User: The target is the gliding motility lipoprotein GldH from Bacteroidales.

Target sequence: MKIRSKVLLLFFFGGLMCSCAKNNYEPSVQWFKFNCRNTQKSFNIDFSLRVSATYKDETLPVMLEILSPSGIRYRDTLKIPVRQQGGDGLTTVVRSGVWRDILWHYRKNVSFPLTGRWLFTIYYLEPGTKEGKIKEFKLKVQ

Starting antibody Fv, numbered sequentially along each chain: VH: QVQLKQSGPGLVQPGGSLSITCTVSGFSLSDNVMHWVRQSPGKGLEWLGVIYVLGQTAYNTPFTSRLSINKDNSKSQVFFKMNSLQSNDTAIYYCARFVYSPGDKDGYWGQGTLVTVSA VL: DIQMTQSPVILSVSPGERVSFSCRASQSLYNFLHWYQQRTNGSPRLLIKYASILASGIPSRFSGSGSGTDFTLSINSVESEDIADYYCQQDMYQILTFGAGTKLELK

Model: All structures and outcomes here are computational predictions, untested by experiment.

User: Is light N31I/I53T predicted to improve on the starting design?

Model: Yes, and it becomes the working design. In CDR-L1, N31 rests against target Y123, whereas I31 meets target Y25. Light T53 gives up a faint touch on target V29, and the shifted binder loses the salt bridge from heavy D104 to target R117. These contacts don't clearly explain the gain.

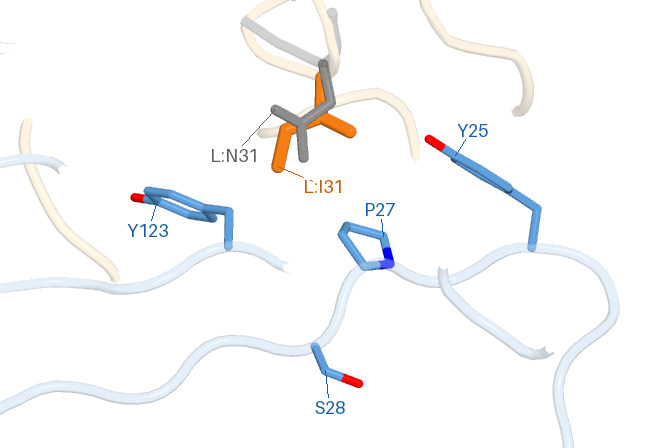
Light N31I near target Y25, P27, S28 and Y123, with the old side chain gray, the new one orange and target residues blue. The close-ups each come from a single predicted structure, whose polar contacts are dashed; some don't hold up in repeat predictions, and the text doesn't count them.

User: Would I regret ordering heavy V53L/L54V with light Y30I?

Model: Probably, as predicted binding is far worse. In the working design, heavy V53 and L54 in CDR-H2 sit against target S70, and light Y30 covers target M63, T77 and L125. The mutant cannot be placed reliably, so the cause is unclear.

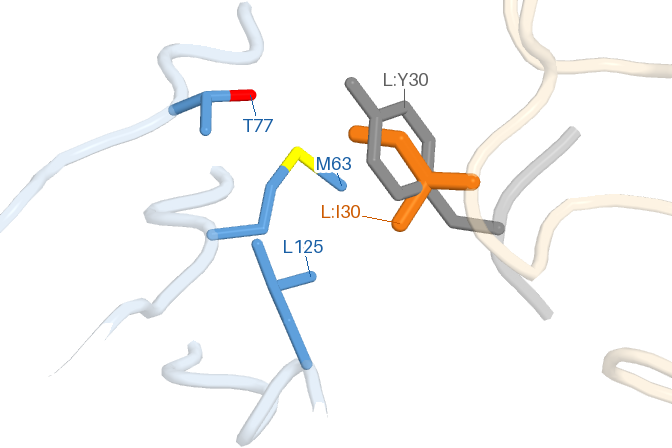
Light Y30I beside target M63, T77 and L125.

User: Could heavy Y100S with light D91G boost binding?

Model: No, it is expected to reduce binding sharply. Heavy Y100 in CDR-H3 lies against target L67 and R73, while serine only grazes target E65 and R73. Light D91 in CDR-L3 forms salt bridges with target R73 and R75, and glycine keeps just a backbone hydrogen bond to R75. Losing both packing and charge pairing plausibly explains the drop.

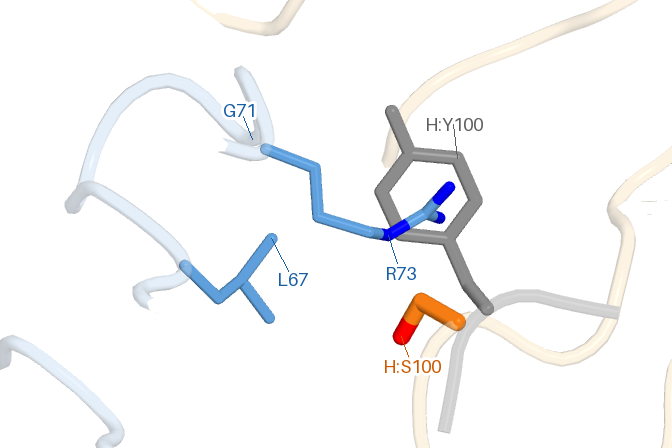
Heavy Y100S near target L67, G71 and R73.

User: If we make light Y30N/D91W, do we lose affinity?

Model: Yes, predicted affinity falls steeply, and no dependable pose emerges. Asparagine may cover the largely hydrophobic patch at target M63 and L125 poorly, and tryptophan offers the target's arginines no negative charge.

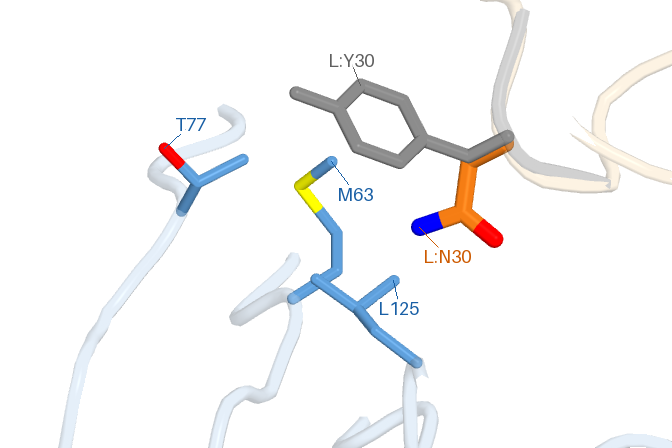
Light Y30N, laid onto the earlier pose, beside target M63, T77 and L125.

User: Is heavy Y100R with light D91S an improvement on the working design?

Model: No, it is a predicted step backward. Heavy R100 still reaches target L67 and makes a backbone hydrogen bond to target R73, but light S91 loses the salt bridges. Removing an acid while adding a positive charge probably suits this arginine-rich surface badly.

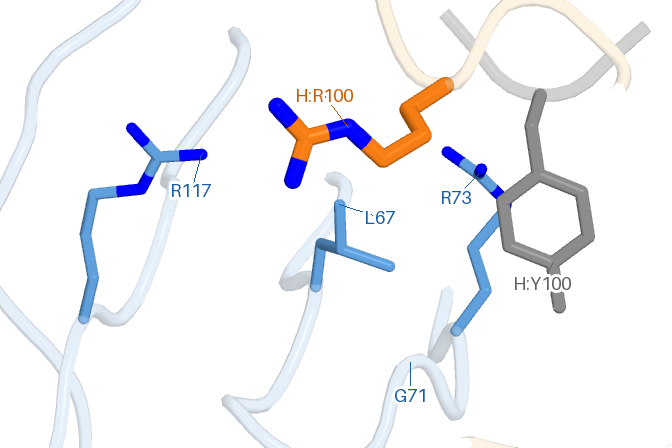
Heavy Y100R near target L67, G71, R73 and R117.

User: Is heavy V53L with light Q94N something I'd regret ordering?

Model: No, modelled binding improves, and this becomes the working design. Heavy L53 keeps the backbone-to-backbone hydrogen bond with target S70 and extends its packing to target G71, though heavy L54 leaves target L114. Light position 94 has no stable contact before or after. The longer leucine may fit this target loop better, but neither mutation is tested alone.

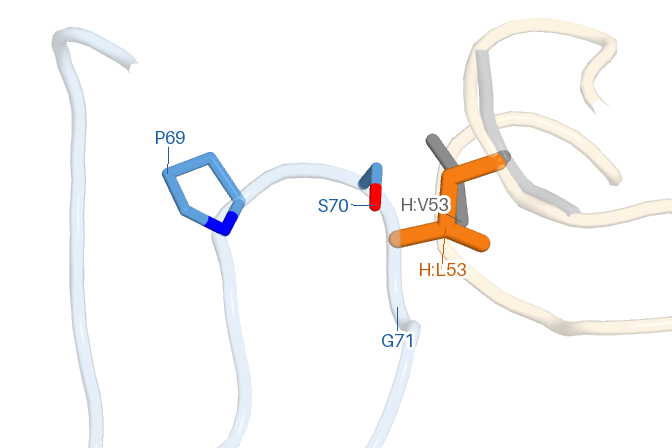
Heavy V53L near target P69, S70 and G71, with the old binder laid onto the new pose.

User: Could heavy Y100G with light D91W strengthen binding?

Model: No, the prediction is much weaker binding. Heavy Y100 now contacts target L67, G71 and R73 and hydrogen-bonds to the G71 backbone, whereas glycine merely brushes R73. Light W91 leans on target R73 but cannot replace the salt bridges.

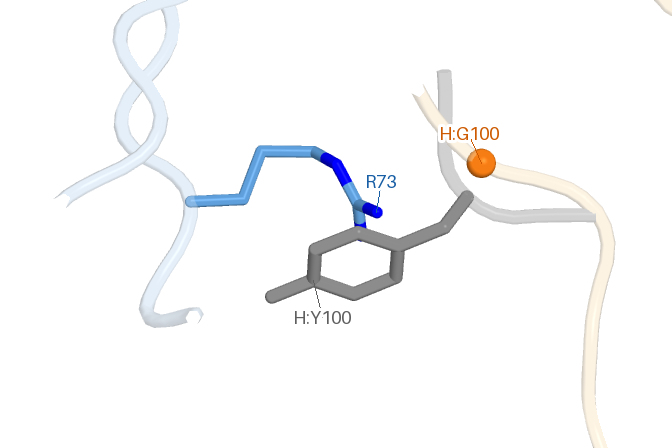
Heavy Y100G near target R73, with the old binder laid onto the new pose.

User: Do we lose affinity with light F32M/Y50L?

Model: Yes, computed affinity falls. Light M32 touches the same target residues as F32, namely M63, R75 and Y123, while light L50 in CDR-L2 loses a slight contact with Y123. As the binder shifts, heavy Y100 loses its hydrogen bond to target G71 and its packing against target R73. A flat ring at 32 may seat the binder better than flexible methionine.

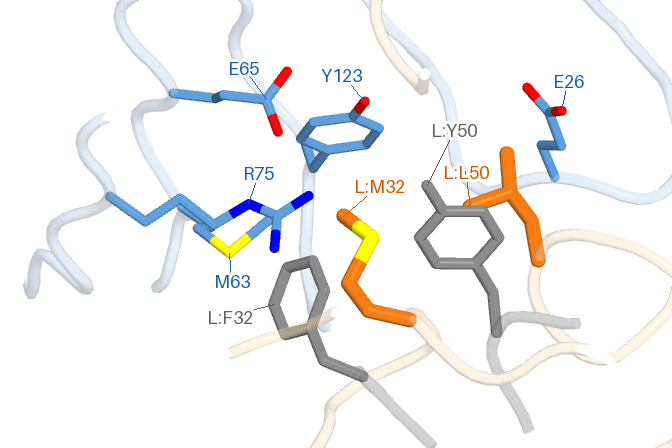
Light F32M/Y50L among target E26, M63, E65, R75 and Y123.

User: Is heavy L54A/P102S predicted to be an improvement?

Model: No, it is a step backward. Heavy L54 rests on target S70, which alanine scarcely reaches. Heavy P102 contacts target V29 and Y123, whereas serine just skims target W31. A new hydrogen bond from light Y50 to target Y123 apparently cannot offset the lost packing.

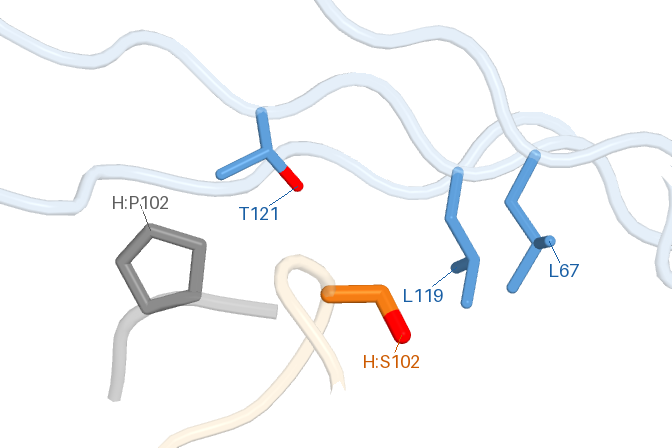
Heavy P102S near target L67, L119 and T121, with the old binder laid onto the new pose.

User: Would I regret heavy Y52W with light F32V/D91Y?

Model: Probably, since predicted binding is much poorer and the placement uncertain. The mutations disturb heavy Y52 against target G71 and I72, light F32 against target M63, R75 and Y123, and the light D91 salt bridges. Their effects cannot be separated.

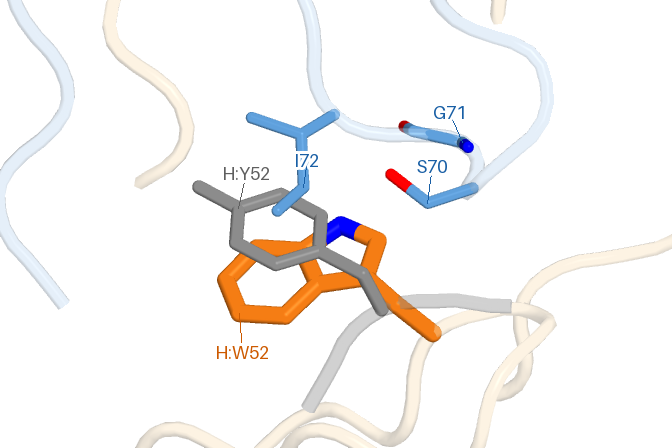
Heavy Y52W beside target S70, G71 and I72.

User: Could light F32W/M92Q boost binding?

Model: No, modelled binding declines. Light W32 keeps target R75 and Y123 but loses M63. Light Q92 retains the backbone hydrogen bond to R75 without methionine's packing against M63 and R75. Light Y30 gains a hydrogen bond to target T77, but uncovering hydrophobic M63 probably costs more.

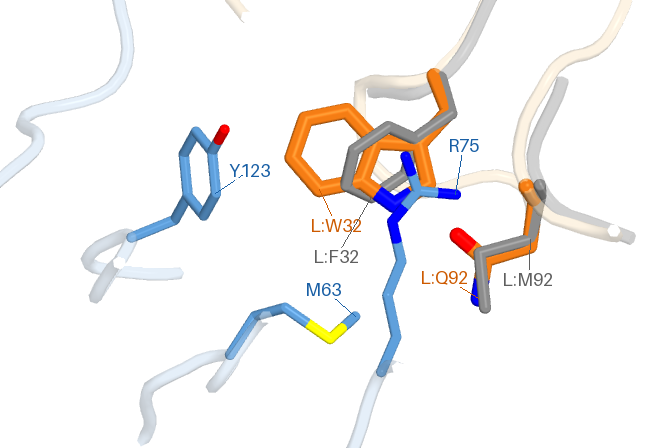
Light F32W/M92Q near target M63, R75 and Y123, with the old binder laid onto the new pose.

User: If we make heavy D104E with light I31Y/Y93E, do we lose affinity?

Model: No, we are predicted to gain it, making this the working design. Light I31 by now touches target Y123, while the larger Y31 spans target P27, Y123 and L125 and hydrogen-bonds to the Y124 backbone. Light Y93 has no lasting contact, but E93 forms a salt bridge with target R4 and a backbone hydrogen bond to target R73. Light D91 and N94 also gain hydrogen bonds to R73. Heavy position 104 makes no consistent contact either way, so the light mutations are the likelier contributors.

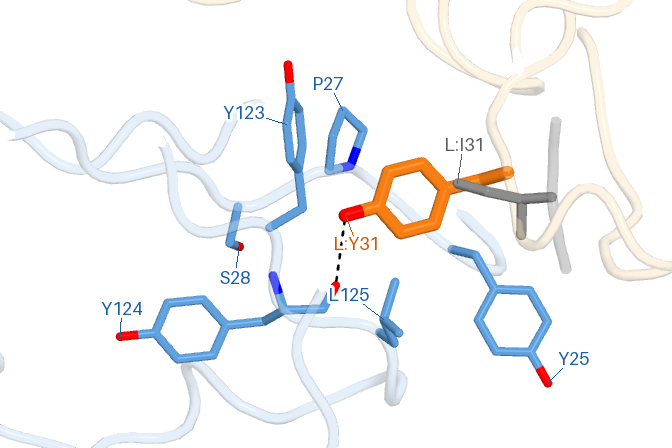
Light I31Y among target Y25, P27, S28, Y123, Y124 and L125.

User: Does heavy L53T with light F32N improve on the working design?

Model: No, it is a large predicted step backward, with no trustworthy pose. Smaller polar side chains may be poor substitutes for heavy L53 against target S70 and G71, and for light F32 against target M63, R75 and Y123.

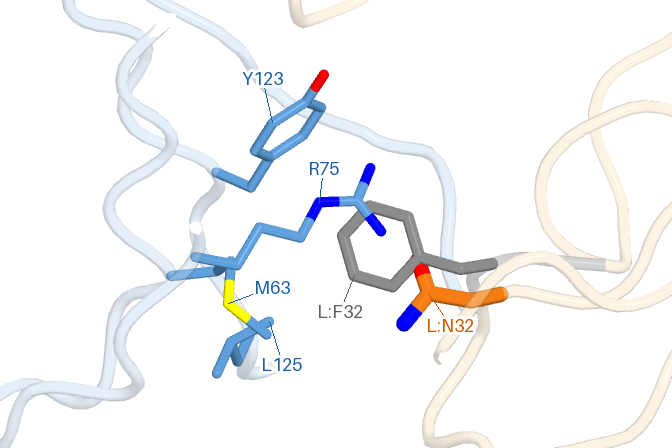
Light F32N, laid onto the earlier pose, near target M63, R75, Y123 and L125.

User: Would I regret ordering heavy L54P with light Y30V/L96F?

Model: Probably, as computed binding drops a long way. Heavy P54 still meets target S70, and light F96, like leucine, only grazes target R73. Light V30 keeps target L125 but loses M63, and light E93 loses its backbone hydrogen bond to R73. Those losses may contribute, as may proline constraining CDR-H2.

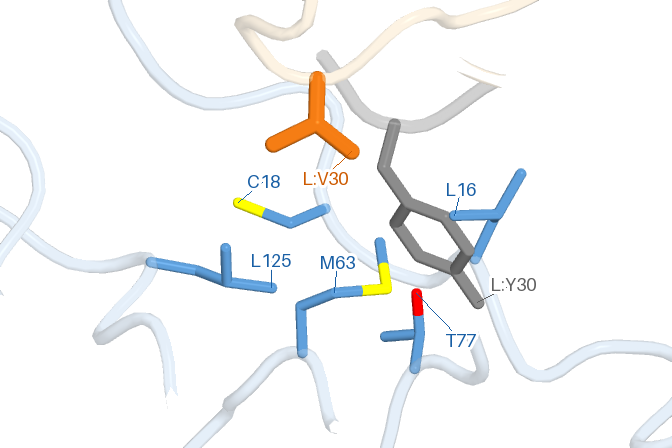
Light Y30V near target L16, C18, M63, T77 and L125.

User: Which design is best overall, and what does this target want?

Model: The best carries heavy V53L/D104E and light N31Y/I53T/Y93E/Q94N. It is predicted to bind far better than the start, with moderate confidence in its interface.

Final sequence: VH: QVQLKQSGPGLVQPGGSLSITCTVSGFSLSDNVMHWVRQSPGKGLEWLGVIYLLGQTAYNTPFTSRLSINKDNSKSQVFFKMNSLQSNDTAIYYCARFVYSPGEKDGYWGQGTLVTVSA VL: DIQMTQSPVILSVSPGERVSFSCRASQSLYYFLHWYQQRTNGSPRLLIKYASTLASGIPSRFSGSGSGTDFTLSINSVESEDIADYYCQQDMENILTFGAGTKLELK

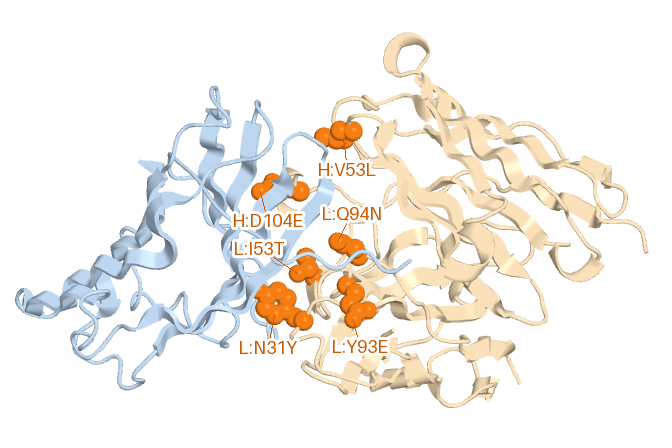
The final complex, with the target pale blue, the binder pale orange and side chains that differ from the start as orange spheres.

Because the mutations come in groups, preferences at single positions are inferences. The predictions favor acids at light 91 and 93, facing target R73, R75 and R4. They favor aromatic light Y30, Y31 and F32, with light M92, over the patch formed by target P27, M63, Y123 and L125. On the heavy chain, they favor Y52, L53 and L54 around target residues 70 to 72, Y100 against target L67, and P102 against target L119 and T121.

They disfavor removing the acid at light 91, shrinking light Y30, replacing light F32 or heavy Y100, and trading packing against target M63 for polar side chains.